Mutating an antibody Fv against a putative DNA-binding protein

The target is a putative DNA-binding protein from Bacillaceae.

Target sequence: MDQERWGRRIKAYRKLKGYTQVEFSDAIGVSLSIVGEIERGKRKPTKEFLERTVETLGVPLVELEPPHEK

Starting Fv, with each chain numbered sequentially: VH: QVQLVQSGAEVKKPGASVKVSCKASGYTFTNYRINWMRQAPGQGLEWMGWIIIRNGAITYADKFQGRVTFTLDTSISTAYMELSRLRSDDTAVYYCARQPVLPVPPRNALDIWGQGTLVTVSS VL: DVVMTQSPLSLPVTLGQPASISCRSSQSLVDDDGLTYLHWYLQKPGQSPQLLIYLVSNRFSGVPDRFSGSGSGTDFTLKISRVEAEDVGVYYCMQTFQNPRTFGQGTKLEIK

Structure prediction before any mutation:
């Protein structure tokens, strides 16, 4: 998985839904540091992180996922 | 209208536990999260942690890790805070307060607070 | 942890006069999207805290326009243009930039 492409898409959808990074970290219950690292491509999002993101933003995983899936 | 109503004052001995309830009304409980604070007599406010109603995610402040437990009963729109192994310096007024989930005003501020629950720990 | 420092801690004010309360954070409260996570609360005697100002300068619903907030980054100010008797209490700044959430020590406003 390209963690930089994951980070850019997560950031894009977060912003599209009107969340700041702080509010997003609050909403999904993940530290601001971890969210920042994921969005910058410095950390791979876990399955749990992605599940909470899907639930919070109301965006299907298939739309969130970078276009290169096997 | 919109309110958080907490359980009544409690007197406890050192070593006991206390469980404070916080009942929400007048709004959709799952659209918010509940923060817990306390205020010792004559002192400032101290954040104890929160629980996100929708997904159950909990954050405890490090100071309280291992002694505090947050739980929910969503069927009655109620959050609970339990503090164990009480000490005399746990004497305080305990507050719950809600925080919006959606990125709308007042954003992530605590806009509605419960009336407070005095917990007195005396030997 | 973000340390929030208020000054003054005691603020005696004459009715009808302005009041100013300072709050400083140990680090910037501005996120990447440009919002600043500093809020002001008033705790009137015998009451729970009530929200006055959120995100530095936004008055919460029902808060009189004599209350205003300003500041940037790490330095913040709450102003009351004309103090009224109902303004008596302890004022707290609070940051919600990160956990743990932290409050200033409080500023007790009294009418002299």
């Amino acid at each position: 998985m390209d963690q930089e492409r994951w980070g850019r898409r997560i950031k894009a959808y977060r912003k599209l839904k009107g969340y700041t990074q702080v509010e997003f970290s609050d909403a999904i219950g993940v530290s601001l540091s971890i969210v920042g690292e994921i969005e910058r491509g410095k950390r791979k999002p876990t399955k749990e992180f992605l599940e909470r993101t899907v639930e919070t933003l109301g965006v299907p995983l298939v739309e969130l996922e970078p276009p290169h899936e096997k | 209208q919109v309110q958080l109503v907490q359980s009544g004052a409690e007197v406890k001995k050192p070593g006991a536990s206390v469980k404070v309830s916080c009942k929400a009304s007048g709004y959709t409980f799952t659209n918010y999260r509940i923060n817990w604070m306390r205020q010792a007599p004559g002192q400032g406010l101290e954040w104890m942690g929160w629980i996100i109603i929708r997904n159950g995610a909990i954050t405890y402040a490090d100071k309280f890790q291992g002694r505090v437990t947050f739980t929910l009963d969503t069927s009655i729109s109620t959050a609970y805070m339990e503090l164990s192994r009480l000490r005399s310096d746990d004497t305080a007024v305990y507050y719950c307060a809600r925080q919006p989930v959606l990125p709308v005003p007042p954003r992530n501020a605590l806009d509605i607070w419960g009336q407070g629950t005095l917990v007195t720990v005396s030997s | 942890d973000v340390v929030m420092t208020q000054s003054p801690l005691s603020l005696p004010v004459t009715l009808g006069q302005p009041a100013s309360i300072s709050c400083r954070s140990s680090q910037s409260l501005v996120d990447d999207d440009g919002l600043t996570y500093l809020h002001w609360y008033l705790q009137k005697p015998g009451q729970s805290p009530q929200l006055l100002i959120y995100l530095v300068s936004n008055r919460f619903s029902g808060v009189p326009d004599r209350f205003s907030g300003s500041g940037s980054g790490t330095d913040f100010t709450l102003k009351i243009s004309r103090v009224e008797a109902e303004d008596v209490g302890v004022y707290y700044c609070m940051q919600t930039f990160q956990n743990p959430r932290t409050f200033g020590q409080g500023t007790k406003l009294e009418i002299k």

All structures here are predicted, and the binding outcomes are computed from their interfaces rather than measured.

The first step mutates light Asp32 to Gly and light Phe97 to Tyr, and the variant ranks far lower than the starting baseline. Originally, light Asp32 grazes target Gln21, while light Phe97 rests against target Val22 and Leu32. The variant cannot be placed reliably on the target, so its contacts are unknown and neither mutation can take the blame alone. Both are dropped.

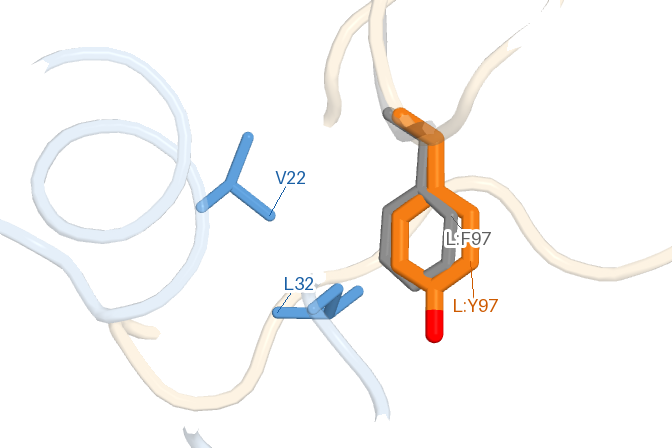
Light Phe97 to Tyr is overlaid on the baseline pose, with the old side chain gray, the new one orange, and target Val22 and Leu32 blue. Dashes in these pictures mark polar contacts in a single prediction; the text counts only contacts that most of the models share.

Changing heavy Arg33 to Phe and heavy Ala57 to Leu gives a predicted gain. Heavy Phe33 still lies against target Asp26, although it loses the arginine's hydrogen bond to that residue's backbone. Heavy Leu57 settles against target Arg52, which alanine hardly reaches, and light Tyr37 loses contact with target Glu23. Added nonpolar packing may outweigh these losses, though the two contributions cannot be separated. This variant becomes the baseline.

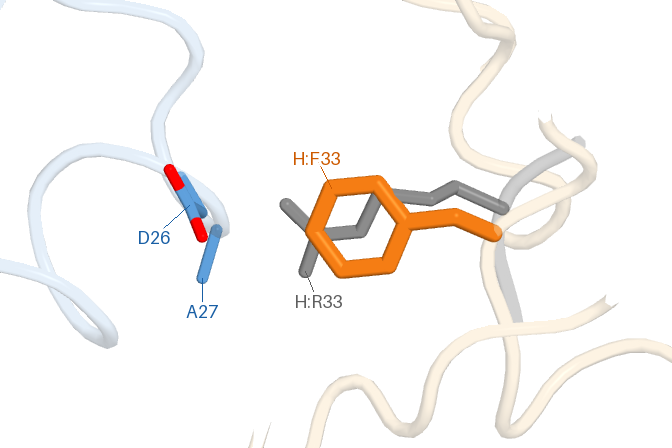
Heavy Arg33 to Phe is shown with target Asp26 and Ala27.

With heavy Ile52 to Asn, predicted binding is much stronger. Isoleucine simply leans on target Ala27, whereas the asparagine amide forms a hydrogen bond to its backbone. Heavy Asn55 now bonds to that backbone too, and heavy Leu57 gains contact with target Ile28. A small polar residue seems to suit this backbone and to help seat the rest of CDR-H2. The mutation is carried forward.

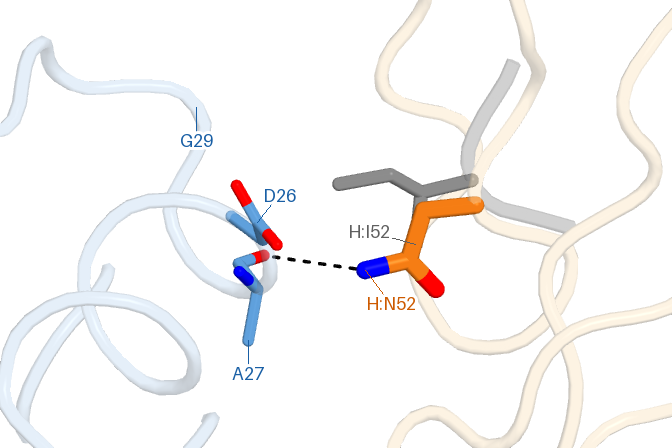
Heavy Ile52 to Asn is shown with target Asp26, Ala27 and Gly29.

At the same position, heavy Asn52 to Met comes out behind in the prediction. Methionine touches target Ala27 without the hydrogen bond, and the neighboring gains at heavy Asn55 and Leu57 disappear. This supports the inference that the site favors an amide over a hydrophobic side chain. The baseline keeps asparagine.

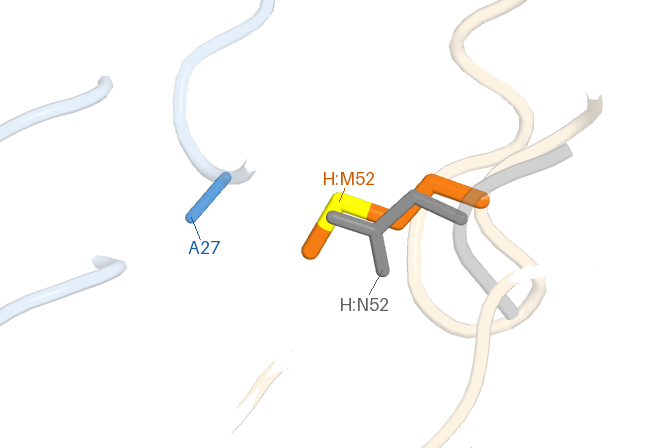
Heavy Asn52 to Met appears beside target Ala27.

The next step pairs heavy Val101 to Leu with heavy Pro103 to Leu, for a predicted loss. In CDR-H3, Leu101 makes firmer contact with target Ala27, and Leu103 adds target Glu23 to the proline's contacts with target Gly18 and Tyr19. However, heavy Arg107 loses its hydrogen bond to the backbone of target Gly18. The extra packing may come at the expense of loop shape, and neither mutation is kept.

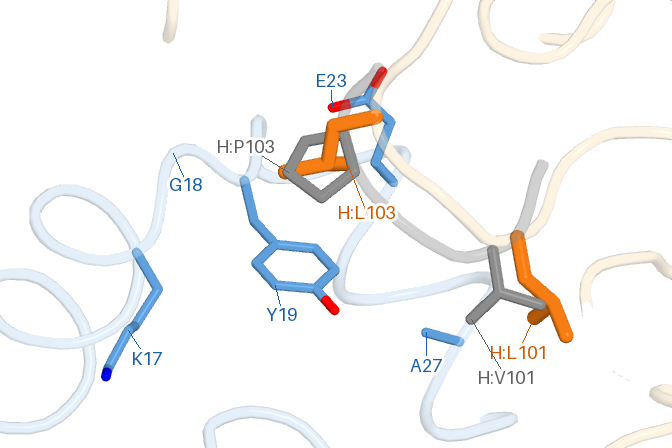
Heavy Val101 to Leu and Pro103 to Leu are shown with target Lys17, Gly18, Tyr19, Glu23 and Ala27.

Mutating heavy Pro103 to Trp and heavy Arg107 to His makes the Fv far less likely to bind, by the model. In the baseline, the proline lies against target Gly18 and Tyr19, while the arginine bonds to the Gly18 backbone and forms a salt bridge with target Glu23. No dependable arrangement emerges for the variant. Tryptophan may be too bulky, and the shorter, mostly neutral histidine may be a poor partner for glutamate. The baseline stands.

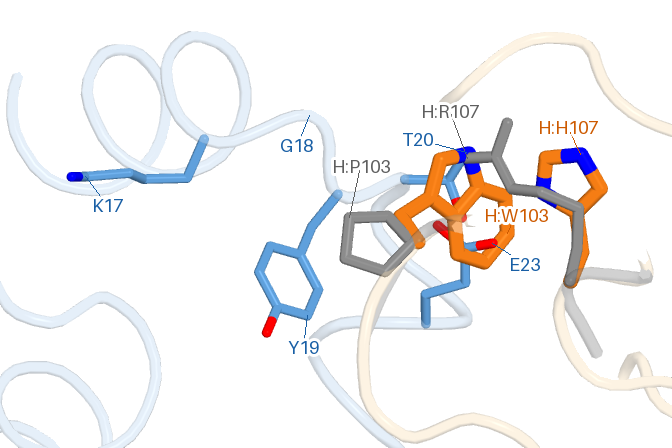
Heavy Pro103 to Trp and Arg107 to His are overlaid on the baseline pose near target Lys17, Gly18, Tyr19, Thr20 and Glu23.

In CDR-L1, light Asp33 to Glu together with light Leu35 to Ile ranks higher. Glutamate preserves the salt bridges to target Arg14 and Lys15 and now lies along Lys15. It gives up the aspartate's contacts with target Thr20 and the Gln21 backbone, and it approaches the like charge of target Glu39. Isoleucine meets target Thr20 just as leucine does.

Around them, light Asp32 gains hydrogen bonds to target Gln21 and heavy Gln99 bonds to target Asp26, while light Asp31 and Phe97 lose contact with target Val22. The benefit may come from this rearranged polar network, but it cannot be assigned to either mutation. Both join the baseline.

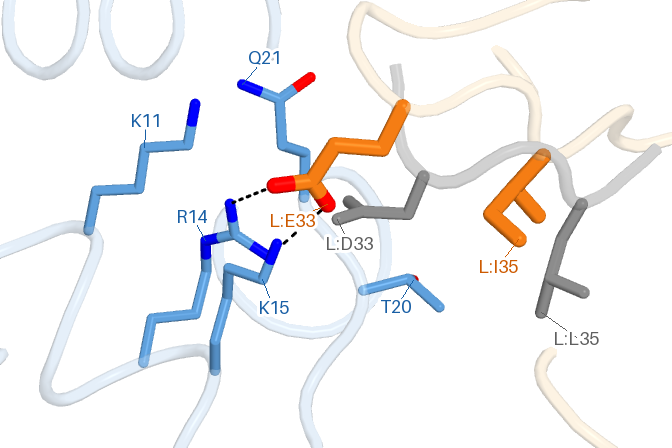
Light Asp33 to Glu and Leu35 to Ile are shown with target Lys11, Arg14, Lys15, Thr20 and Gln21.

After light Tyr37 to Leu, predicted binding is weaker. Leucine maintains contact with target Val22 but has no hydroxyl to bond with target Thr20, and the backbone of light Asp32 loses its bond to target Gln21. A purely nonpolar side chain may support this polar region less well. Tyrosine stays.

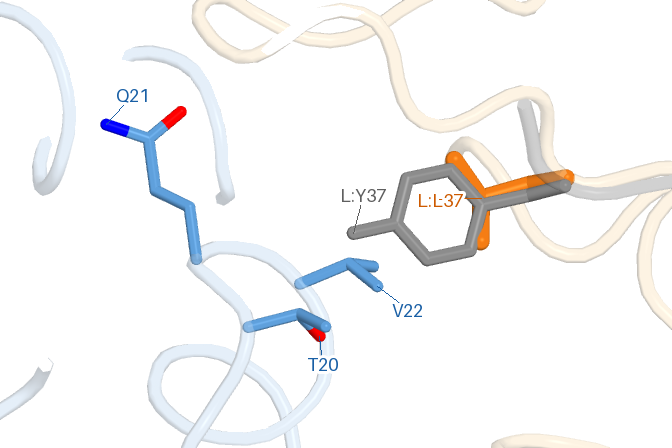
Light Tyr37 to Leu appears with target Thr20, Gln21 and Val22.

A variant carrying heavy Leu102 to Ile and light Arg101 to Tyr ranks lower. Either residue at heavy 102 merely brushes target Tyr19. At light 101, the salt bridge to target Asp26 gives way to a hydrogen bond, and heavy Gln99 and Asn108 both lose their bonds to that aspartate. Light Asp32 also loses its backbone bond, while light Phe97 regains target Val22. Removing the positive charge probably unsettles the network around target Asp26, though the pairing leaves this uncertain. Neither mutation is kept.

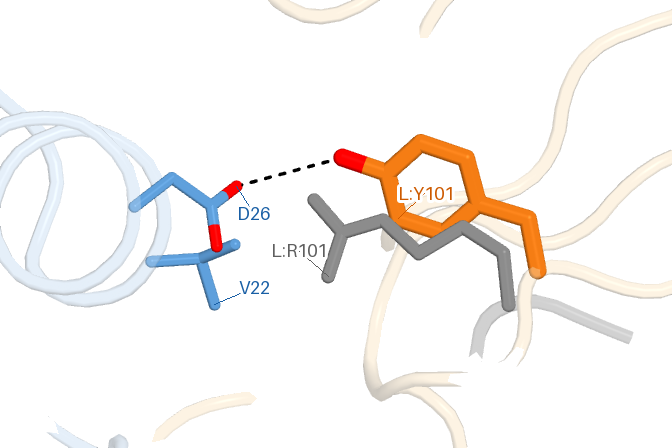
Light Arg101 to Tyr is shown with target Val22 and Asp26.

Combining heavy Val101 to Ile with light Tyr37 to Thr leaves the ranking about the same. Both residues at heavy 101 only skim target Tyr19 and Ala27. Light Thr37 keeps the contact with target Val22 and loses the bond to target Thr20, so that bond alone is unlikely to explain the result for light Leu37. Here light Asp32 retains its backbone bond, which may matter, although compensation by heavy Ile101 is also possible. The baseline is unchanged.

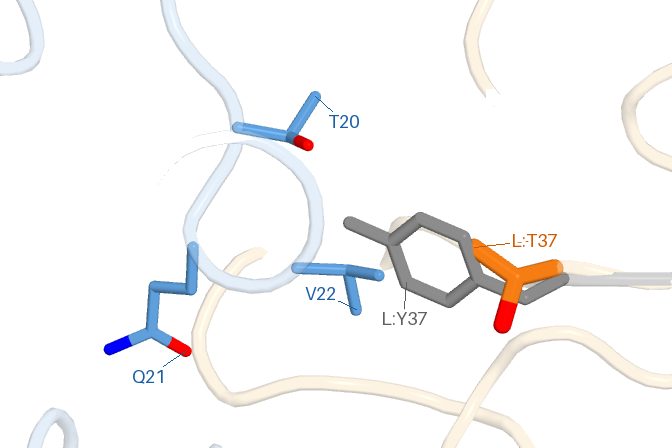
Light Tyr37 to Thr appears with target Thr20, Gln21 and Val22.

Heavy Asn108 to Arg with light Thr96 to Asp brings a predicted loss. Arginine replaces a hydrogen bond to target Asp26 with a salt bridge and presses against target Val22 and Glu23, while light 96 still scarcely reaches Val22. However, heavy Gln99 loses its bond to target Asp26, and light Asp32 loses both bonds to target Gln21. The long arginine may crowd the site, or the added acid may fit poorly. Both are dropped.

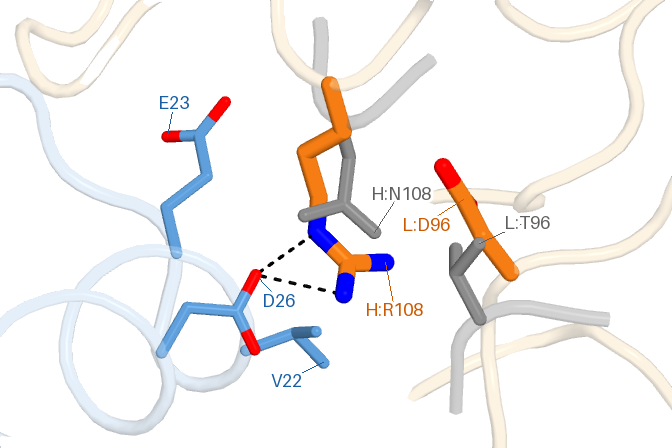
Heavy Asn108 to Arg and light Thr96 to Asp are shown with target Val22, Glu23 and Asp26.

On its own, light Phe97 to Tyr makes no appreciable difference to predicted binding. Both rings rest against target Leu32, and the hydroxyl adds no contact. This points to light Asp32 to Gly as the likelier cause of the first step's large loss, although the baseline has changed since then. Phenylalanine remains.

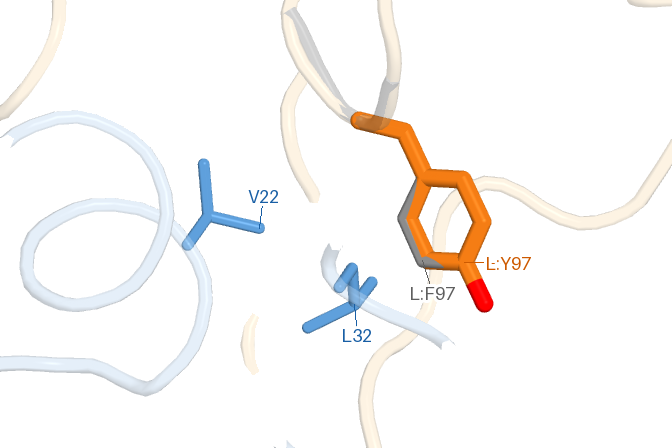
Light Phe97 to Tyr appears beside target Val22 and Leu32.

Mutating heavy Phe33 to Thr makes the Fv less likely to bind, by the model. The ring lies against target Asp26, whereas threonine finds no consistent partner. It is probably too short to fill the space, and new packing between light Tyr37 and target Thr20 does not appear to compensate. The baseline keeps the ring.

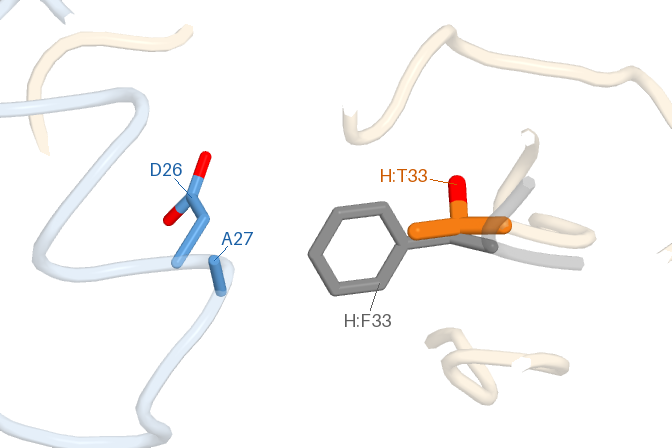
Heavy Phe33 to Thr is shown with target Asp26 and Ala27.

Together, heavy Leu102 to Tyr and heavy Asn108 to Tyr come out far behind in the prediction. Heavy Tyr102 spreads over target Gly18 and Tyr19, and heavy Tyr108 meets target Thr20 and Glu23 but gives up the hydrogen bond to target Asp26. As with arginine, bulk at heavy 108 may be the problem, although neither step isolates that position. The baseline stands.

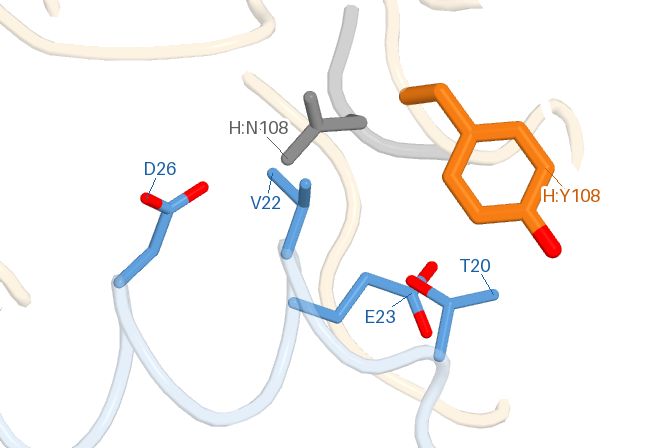
Heavy Asn108 to Tyr is shown with target Thr20, Val22, Glu23 and Asp26.

With heavy Phe33 to Gly and light Tyr37 to Asn, predicted binding is much weaker. Glycine makes no lasting contact, and asparagine keeps target Val22 but not the bond to target Thr20. Heavy Gln99 and Asn108 lose their bonds to target Asp26, and light Asp32 loses its backbone bond. A few contacts appear, including a bond from light Asn99 to target Asp26. Given the result for heavy Thr33, the missing ring likely accounts for part of the loss. Neither mutation is carried forward.

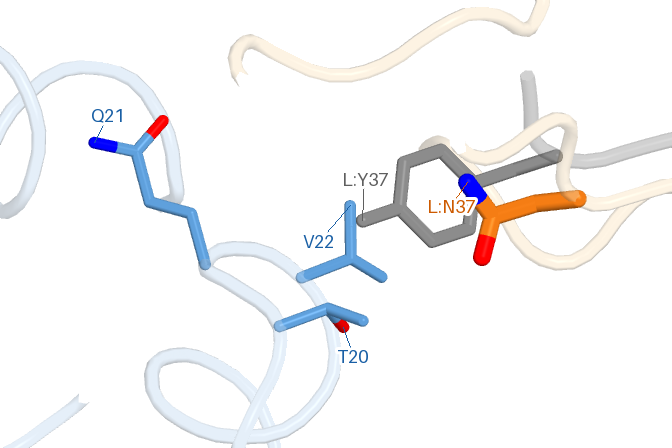
Light Tyr37 to Asn appears with target Thr20, Gln21 and Val22.

Heavy Leu57 to Gln ranks about level with the baseline. Contact shifts from target Ile28 and Arg52 to target Gly29, suggesting that this position does not require a hydrophobic side chain. Leucine is retained.

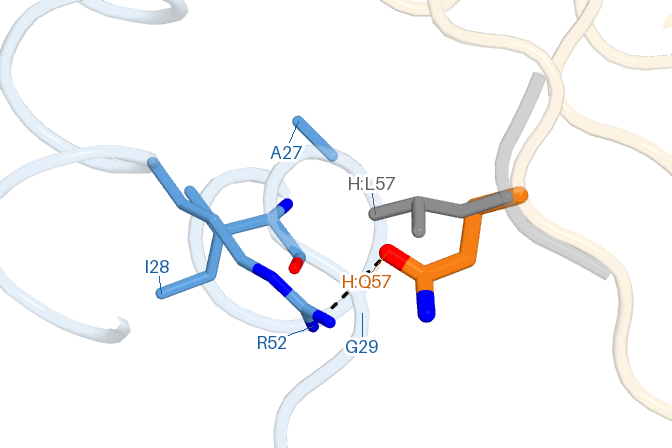
Heavy Leu57 to Gln is shown with target Ala27, Ile28, Gly29 and Arg52.

The best design overall carries heavy Arg33 to Phe, Ile52 to Asn and Ala57 to Leu, plus light Asp33 to Glu and Leu35 to Ile. It ranks far higher than the start, and its interface is predicted with confidence.

Final Fv: VH: QVQLVQSGAEVKKPGASVKVSCKASGYTFTNYFINWMRQAPGQGLEWMGWINIRNGLITYADKFQGRVTFTLDTSISTAYMELSRLRSDDTAVYYCARQPVLPVPPRNALDIWGQGTLVTVSS VL: DVVMTQSPLSLPVTLGQPASISCRSSQSLVDDEGITYLHWYLQKPGQSPQLLIYLVSNRFSGVPDRFSGSGSGTDFTLKISRVEAEDVGVYYCMQTFQNPRTFGQGTKLEIK

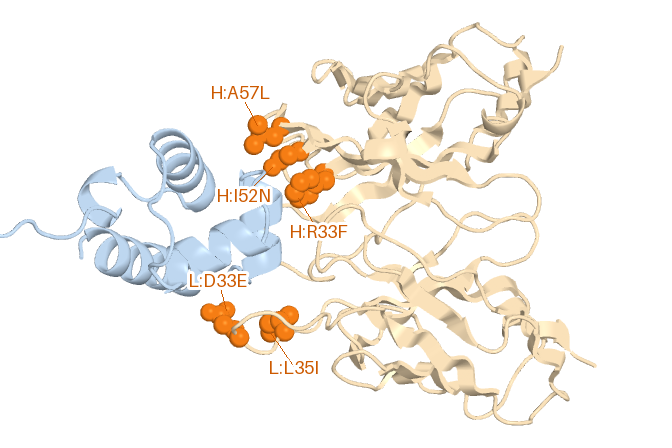
The final complex is shown with the target pale blue, the Fv pale orange, and side chains that differ from the start as orange spheres.

Against this target, the predictions most clearly favor an amide at heavy 52 to bond with the backbone of target Ala27, and a large side chain such as phenylalanine at heavy 33 beside target Asp26. Paired mutations suggest keeping that aspartate's polar partners, heavy Gln99, heavy Asn108 and light Arg101, along with compact heavy Pro103 and positive heavy Arg107 near target Gly18 and Glu23. In CDR-L1, the favored arrangement has an acid at light 33 facing target Arg14 and Lys15, with light Asp32 bonding to target Gln21.

Heavy 57 tolerates glutamine, light 97 accepts tyrosine, and light 37 appears to accept threonine but not leucine. The predictions discourage hydrophobic residues at heavy 52, small ones at heavy 33, and added bulk in CDR-H3, where extra packing repeatedly comes with lost hydrogen bonds and a lower rank.